Mutating an antibody Fv against a Bacteroidota toxin

A tryptophan on one of the toxin's helices was the landmark of the site, touched by both the heavy chain (HC) and the light chain (LC) of the starting antibody Fv. All structures were predicted, and each mutation was judged from the modelled interface, with nothing measured at the bench.

The target, a Bacteroidota toxin or possibly one domain of it, had the sequence: MSYKISSKARLDLISIWEFTKENWSTQQADRYYQIIVDKFIEISSHPDLGKNYDDLRTGYRGIIVKSHIIFYRISPQNSIEIIRILHQRMDYKTRLAD

The starting Fv was: VH: QVQLQESGPGLVAPSQSLSITCTVSGFSLTSFDVNWVRQPPGKGLEWLGMITYDGTTYYNSALKSRLSISKDNSKSQVFLKMNSLHTDDTARYYCARDALRGINYWGQGTTVTVSS VL: DIVLTQSPASLSASVGETVTITCRASGNDDDLLAWYQQKQGKSPQLLVYYADFLRDGVPSRFSGSGSGTQYSLKINSLQPDDFGSYYCQHSDGSTFTFGGGTKLEIK

Structure prediction before any mutation:
């Protein structure tokens, strides 16, 4: 059980927390943050749960948590890298391209 | 602080077009999606469509051929146009802000009556 | 398109009673279900999103529950201010659907 969070995914998580705090509440921001982090742990234990997104980027997988998609890949060292956390209504195809 | 206000024609003849302006304040149209919802007298809510923060539009499939949603970000205005009106289009029309998880602010709505 | 079947269509209850309103989705919707309250002559107001996230300022006697295709809004200890219409709503990221509504009246 291990995972790493990319710099962009770390910023995504912070932005989600801030958006939730500003538009809903701090309590709900903390709750949703924990739901997302718990999903990282679930992915680390069962990396095959995510949908295949090879058509966007080779090796990418994605799993839905509420209205967001967690994009990740599986490293050769049997660990998970969290790449991005994007809202389903965002143009995630553009945002996944560097 | 967050406010939405609809302005429409009130009374419109059948076969004509409806134009409603939603003026928003307290938020930027580049940061939030705006939905259009209507409610016929004594009836339930019907979703019409939305325009996203980046300008993408989505419509109720049953009404899509008659609807057009647009916005002017710099004027803080969202526009609804509906063509080929019928008396069944008589309703209260709302614009509403979507915070990506639910519609958390609604305008007061404007009543449009379609009658000859 | 997801169809939402809301029941009952109307309900009479007394102050202090507990009521449950149900919403059934025609397919799985990943818990993207919301509940709205509309008082007579007023705009709708969001109560619950993500099936069970209670909006700040909504009394804790309101609660949402359910997942998949079955959802409920429960109102404990009805107050006079709770009478009105209630709507469930589903979003799939690009389209929205409302349930037919439940009118909650004073008995």
């Amino acid at each position: 059980m291990s995972y790493k969070i990319s710099s962009k995914a770390r910023l995504d998580l912070i932005s989600i927390w801030e958006f939730t705090k500003e538009n809903w509440s701090t309590q709900q921001a903390d709750r949703y943050y924990q739901i997302i982090v718990d999903k990282f742990i679930e992915i680390s234990s069962h990396p095959d749960l995510g949908k295949n997104y090879d058509d966007l980027r080779t090796g990418y997988r994605g799993i839905i948590v509420k209205s967001h998609i967690i994009f990740y890949r599986i490293s050769p060292q049997n660990s998970i890298e969290i790449i991005r956390i994007l809202h389903q209504r965002m143009d995630y195809k553009t945002r996944l391209a560097d | 602080q967050v406010q939405l206000q609809e302005s429409g024609p009130g009374l419109v003849a059948p076969s004509q077009s409806l134009s409603i302006t939603c003026t928003v304040s307290g938020f930027s149209l580049t940061s939030f999606d705006v939905n259009w919802v209507r409610q016929p007298p004594g009836k339930g809510l019907e979703w019409l469509g939305m325009i996203t923060y980046d300008g993408t539009t989505y419509y109720n499939s049953a009404l899509k051929s008659r609807l057009s949603i647009s916005k002017d970000n710099s004027k803080s205005q969202v526009f609804l146009k509906m063509n080929s009106l019928h008396t069944d289009d008589t309703a209260r029309y709302y614009c509403a802000r979507d915070a990506l998880r639910g519609i958390n602010y609604w305008g007061q709505g404007t009543t449009v009556t379609v009658s000859s | 398109d997801i169809v939402l079947t809301q029941s009952p269509a109307s309900l009479s209850a007394s102050v202090g009673e507990t009521v449950t309103i149900t919403c059934r989705a025609s397919g799985n919707d990943d818990d993207l279900l919301a509940w709205y309250q509309q008082k007579q002559g007023k705009s709708p107001q969001l109560l619950v999103y993500y099936a069970d996230f209670l909006r700040d300022g909504v009394p804790s006697r309101f609660s949402g529950s359910g997942s998949g295709t079955q959802y409920s809004l429960k109102i404990n200890s009805l107050q006079p201010d709770d009478f009105g219409s209630y709507y469930c709503q589903h979003s799939d990221g690009s389209t929205f659907t409302f349930g037919g509504g439940t009118k909650l009246e004073i008995k």

Numbering ran sequentially along each chain, and residues without an HC or LC label belong to the target. The tryptophan, W24, lay against CDR-H3 and the LC framework. CDR-L2 covered the helix bearing Q28, R31, Y32 and I35, while HC D33 and HC D98 formed salt bridges with the loop residue R89. Each round mutated the best design so far, called the reference.

The first round tested HC A99G, at a CDR-H3 alanine resting on W24. The variant ranked about level with the reference and was set aside. Glycine only grazed F19 and W24, suggesting that the methyl group contributed little here.

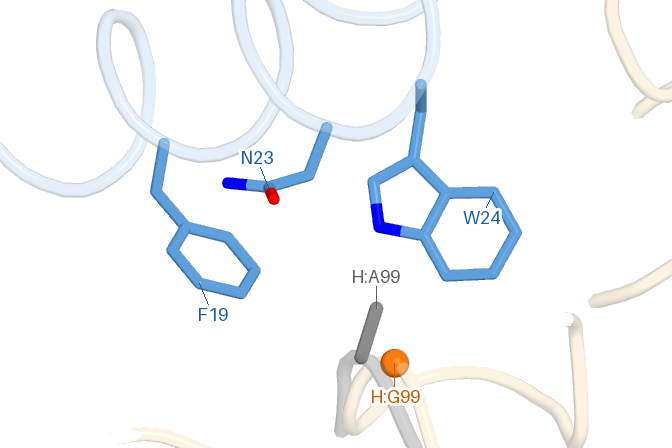
HC A99G is shown near target F19, N23 and W24, with old side chains gray, new ones orange and target residues blue. Here and below, any dashes link polar atoms that lie close in one sampled model; some don't hold up in repeat predictions, and the text doesn't count them.

Round 2 combined HC T52L with LC F53W/G93S. HC T52 had no steady contact, LC F53 lay across Q28, R31, Y32 and I35, and the LC G93 backbone hydrogen-bonded to R89. The modelled interaction got stronger, and this became the reference. Leucine reached R89, tryptophan covered the same helical patch, and serine met Q88, although LC D31 lost its salt bridge to K66. Added nonpolar surface may have helped, but no single mutation could be credited.

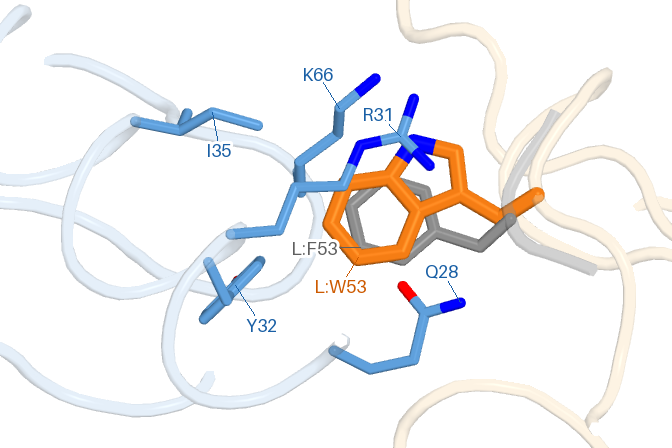
LC F53W is shown with target Q28, R31, Y32, I35 and K66.

Round 3 introduced HC Y53N/D98L, replacing a tyrosine that brushed R89, M90, D91 and R95 and an aspartate paired with R89. The pair was predicted to diminish binding sharply and was dropped. No reliable pose emerged. Losing a countercharge for R89 was a plausible cause, though the tyrosine may also have mattered.

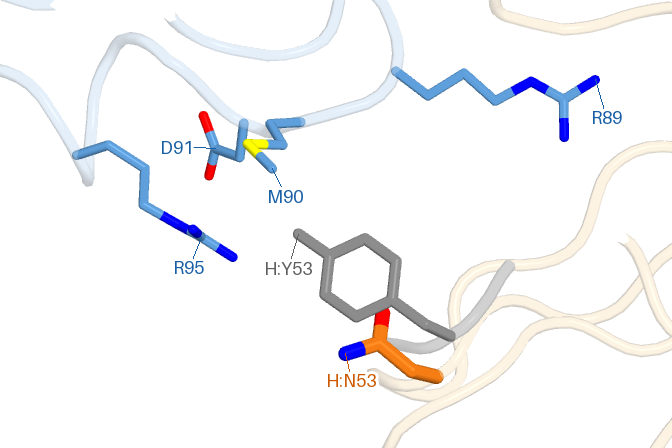
HC Y53N is shown with target R89, M90, D91 and R95.

In round 4, LC Y50K replaced a ring that lay against Y32 and K66 and hydrogen-bonded to S67. This variant ranked far lower and was discarded, and the model could not place it with confidence. Lysine probably sacrificed the ring's packing while bringing a positive charge close to K66.

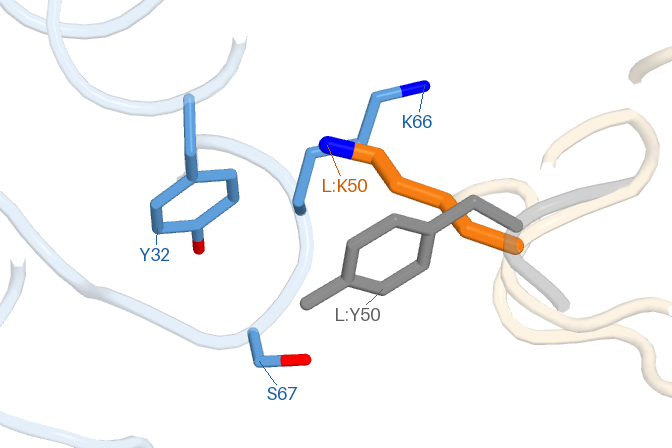
LC Y50K, laid onto the earlier design's pose, is shown with target Y32, K66 and S67.

Round 5 made LC W53Q, at the tryptophan spanning Q28, R31, Y32 and I35. The Fv was expected to be a much weaker binder, so tryptophan stayed. The pose was uncertain, but since phenylalanine and tryptophan had both fitted, the patch seemed to need a broad aromatic face that glutamine could not supply.

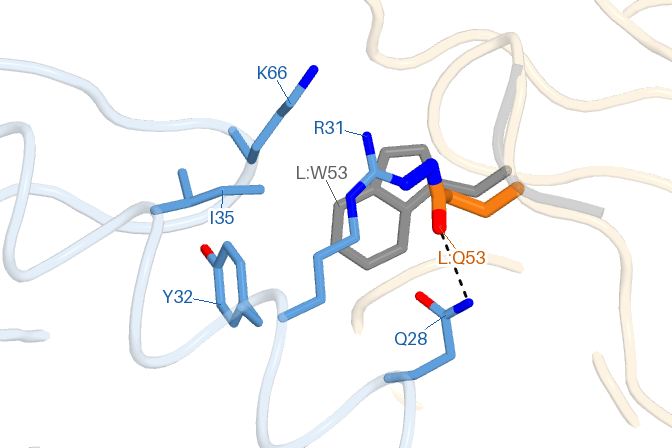
LC W53Q is shown with target Q28, R31, Y32, I35 and K66.

Round 6 joined HC G102S to LC Y49W/D56Y. LC Y49 leaned on W24, HC G102 skimmed it, and LC D56 lightly touched W24 and S25. The modelled interaction got much weaker, and none was kept. No dependable pose remained to inspect, but three enlarged residues may have crowded W24.

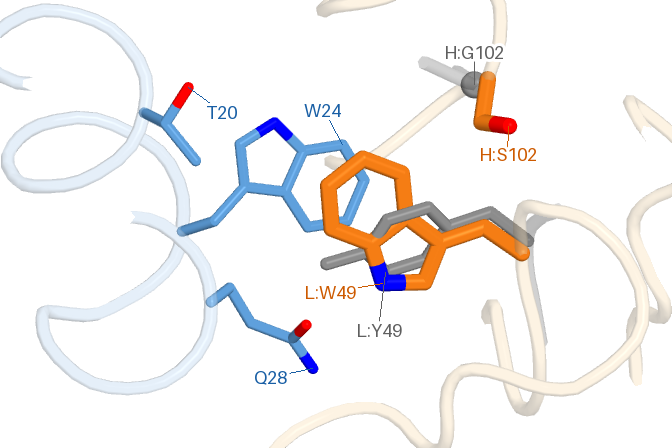
LC Y49W and HC G102S are shown with target T20, W24 and Q28.

Round 7 paired HC R101D with LC S93Y. The arginine had hydrogen-bonded to T20 and lain against T20, W24 and Y32, while the serine touched Q88. Predicted to bind more tightly, the variant became the reference. Aspartate took different partners, making a hydrogen bond to S67 and a salt bridge to R89, and tyrosine stayed on Q88. HC L100 shifted from H87 toward T20. A better charge match with R89 was a likely factor, though the two mutations were not separated.

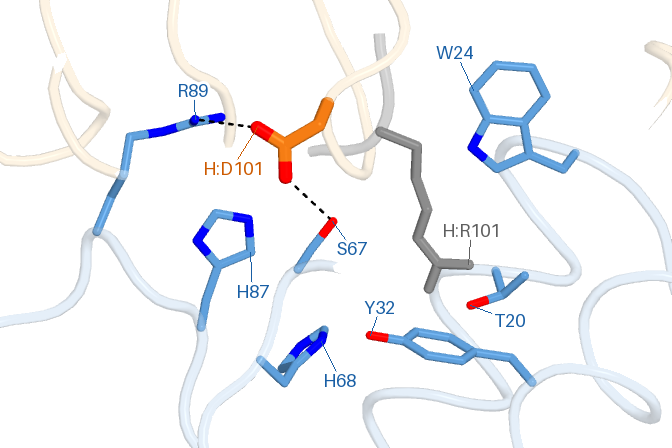
HC R101D is shown with target T20, W24, Y32, S67, H68, H87 and R89.

Round 8 tried HC S31R/L100N. The serine had no regular partner, whereas the leucine nestled among F19, T20, W24 and Y32, its backbone bonded to S67. The design ranked far lower and was rejected. Arginine paired with E22, and asparagine touched F19 and hydrogen-bonded to T20. The backbone bond from HC A99 to W24 and the LC D52 salt bridge to R31 both vanished, suggesting a disturbance beyond the mutated sites.

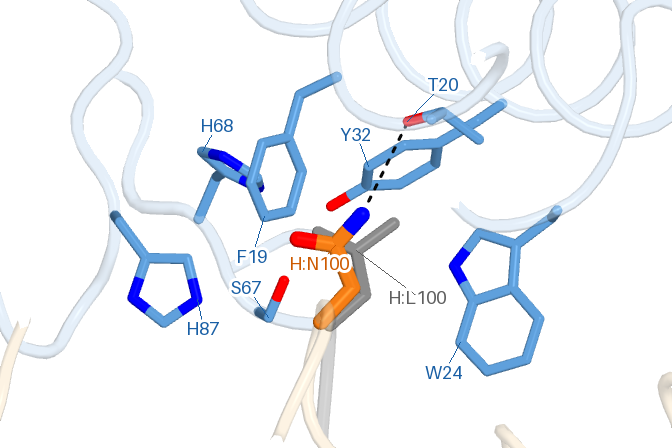
HC L100N is shown with target F19, T20, W24, Y32, S67, H68 and H87.

Round 9 applied HC S31R alone to that uncontacted serine. Predicted binding was essentially unchanged, and the reference stood. Arginine merely brushed F19 and E22, so the previous loss probably came from HC L100N or from the combination.

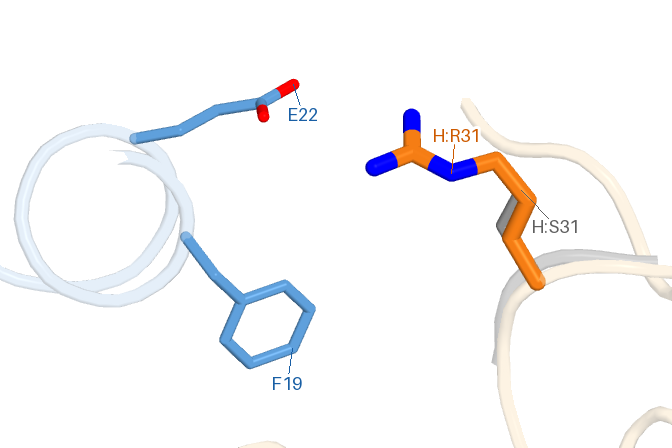
HC S31R is shown with target F19 and E22.

Round 10 altered CDR-H3 with HC R97Q/A99R/L100F. HC R97 had hydrogen-bonded to N23, HC A99 had fitted against F19, N23 and W24, and HC L100 had occupied its largely aromatic niche. These mutations were predicted to diminish binding greatly and went no further. Glutamine found no steady partner, arginine lay on N23 and W24, and phenylalanine met F19 and H87. HC D101 lost R89, and HC N104 lost the N23 backbone, as though added bulk had displaced the loop.

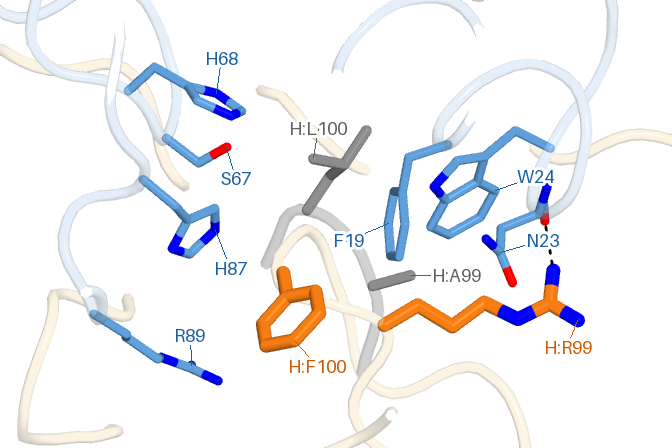
HC L100F and HC A99R are shown with target F19, N23, W24, S67, H68, H87 and R89.

Round 11 tested HC F32Y/L100N, changing the same leucine and a CDR-H1 phenylalanine that rested on F19 and N23. This design was expected to be a stronger binder and took over as the reference. Tyrosine kept the ring contacts and added a hydrogen bond to N23, while asparagine hydrogen-bonded to T20 and W24. Given round 8, the effect of HC L100N apparently depended on its companions, and the new hydroxyl may have made the difference.

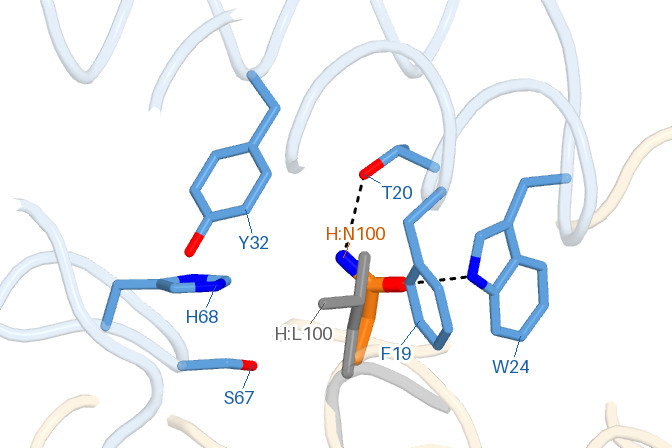
HC L100N is shown with target F19, T20, W24, Y32, S67 and H68.

Round 12 combined HC N100D, at the asparagine bonded to T20 and W24, with LC F96I, at a ring lying against R89. The variant was predicted to bind far more weakly and was abandoned. Aspartate, unable to donate side-chain hydrogen bonds, instead touched F19 and bonded to S67 through its backbone. Isoleucine scarcely reached R89, and HC N104 released the N23 backbone. Either a partly buried charge or the missing ring could have been responsible.

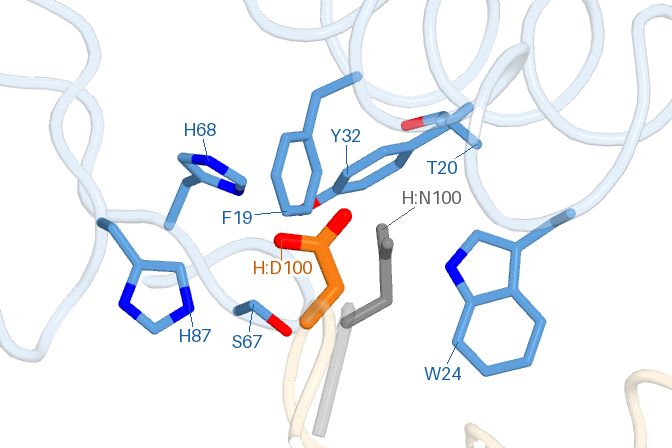
HC N100D is shown with target F19, T20, W24, Y32, S67, H68 and H87.

Round 13 made LC Y49R, at a framework tyrosine that touched W24. The mutation was predicted to boost binding and entered the reference. Arginine stayed against W24 and hydrogen-bonded to Q28, probably benefiting from a cationic group beside the indole ring. HC A99 regained its backbone bond to W24, and HC N100 moved from T20 and W24 to F19 and S67.

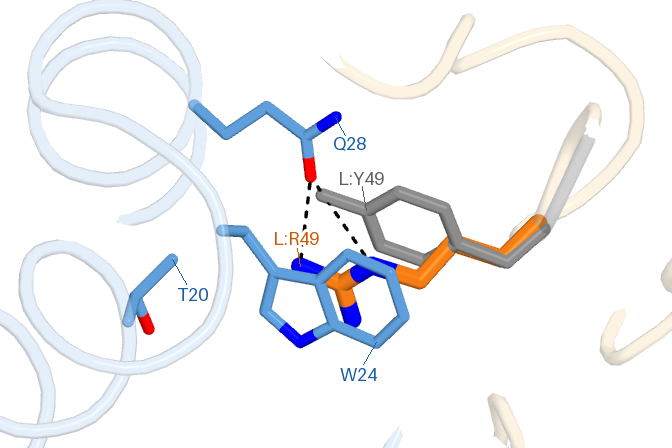
LC Y49R is shown with target T20, W24 and Q28.

Round 14 examined HC G102S alone, at the glycine skimming W24. The ranking hardly moved, and glycine was retained. Serine settled against W24, but HC Y53 lost M90 and LC D92 lost its backbone bond to R89. This tolerance, albeit in a later background, pointed to the LC mutations as the likelier problem in round 6.

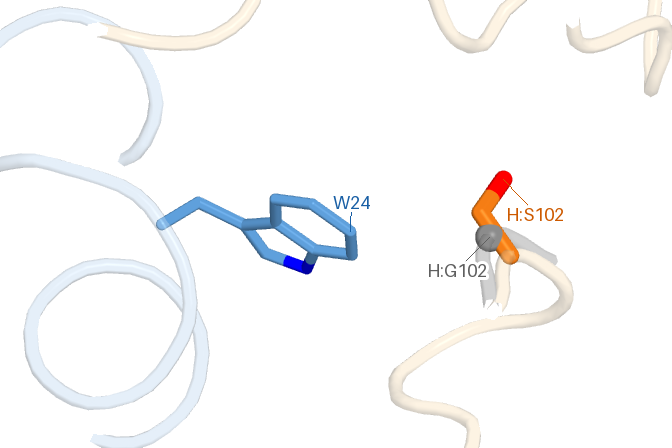
HC G102S is shown with target W24.

In round 15, HC N100W replaced an asparagine that now touched F19 and hydrogen-bonded to S67 and H87. The modelled interaction was about as strong as before, leaving the reference in place. Tryptophan spread over I16, F19, Y32, S67, H68 and H87, so wider packing apparently just offset the lost hydrogen bonds.

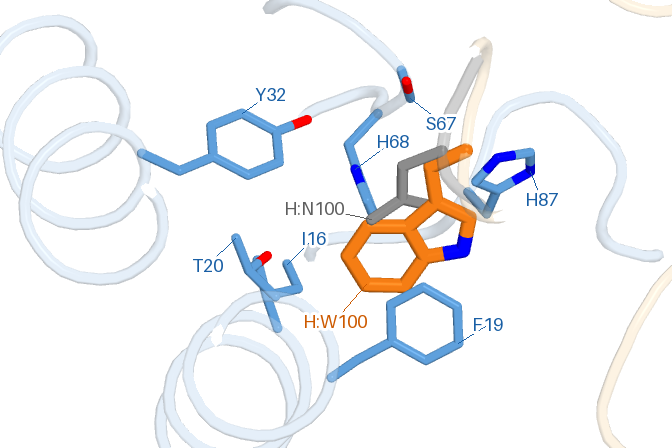
HC N100W is shown with target I16, F19, T20, Y32, S67, H68 and H87.

Round 16 coupled HC N100Y, at that same asparagine, with LC R49Y, at the arginine engaging W24 and Q28. The result ranked far lower and was not adopted. HC Y100 touched F19, H87 and R89, while LC Y49 lay on W24 and Q28 without a hydrogen bond. HC D101 lost its R89 salt bridge, and HC A99 its backbone bond to W24. The reversion presumably surrendered the gain of round 13, and HC Y100 may have intruded on R89, since bulk alone had been tolerated.

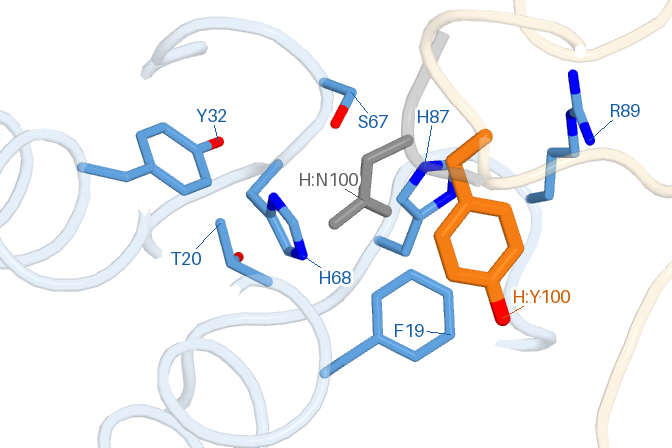
HC N100Y is shown with target F19, T20, Y32, S67, H68, H87 and R89.

The best design was therefore that of round 13, carrying HC F32Y/T52L/L100N/R101D and LC Y49R/F53W/G93Y. It ranked far higher than the start and had a confidently predicted interface. Its sequence was: VH: QVQLQESGPGLVAPSQSLSITCTVSGFSLTSYDVNWVRQPPGKGLEWLGMILYDGTTYYNSALKSRLSISKDNSKSQVFLKMNSLHTDDTARYYCARDANDGINYWGQGTTVTVSS VL: DIVLTQSPASLSASVGETVTITCRASGNDDDLLAWYQQKQGKSPQLLVRYADWLRDGVPSRFSGSGSGTQYSLKINSLQPDDFGSYYCQHSDYSTFTFGGGTKLEIK

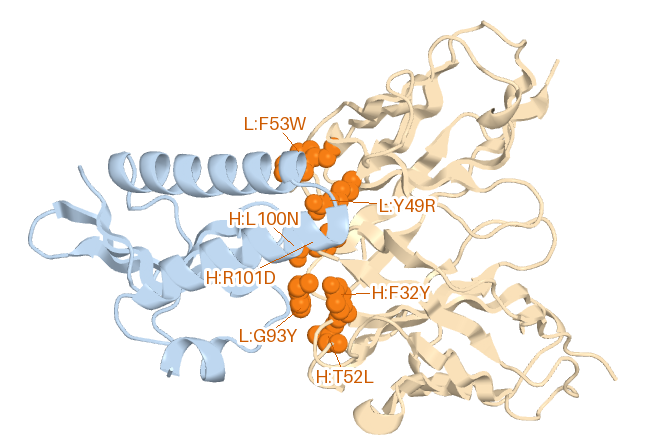
The final complex is shown with the target pale blue, the binder pale orange and side chains differing from the start as orange spheres.

Overall, the predictions favored surrounding R89 with aspartates at HC 33, 98 and 101 and nonpolar side chains such as HC L52 and LC F96. At W24 they favored arginine at LC 49, with small residues at HC 99 and 102. The Q28, R31, Y32 and I35 patch called for an aromatic at LC 53, and K66 and S67 for tyrosine at LC 50. N23 was served by the hydrogen-bonding HC Y32, R97 and N104, while HC 100 accepted leucine, asparagine or tryptophan depending on context. The clearest things to avoid were lysine at LC 50 and glutamine at LC 53. Less certainly, because the mutations came in groups, the predictions disfavored crowding W24 or stripping R89 of its acidic and aromatic partners.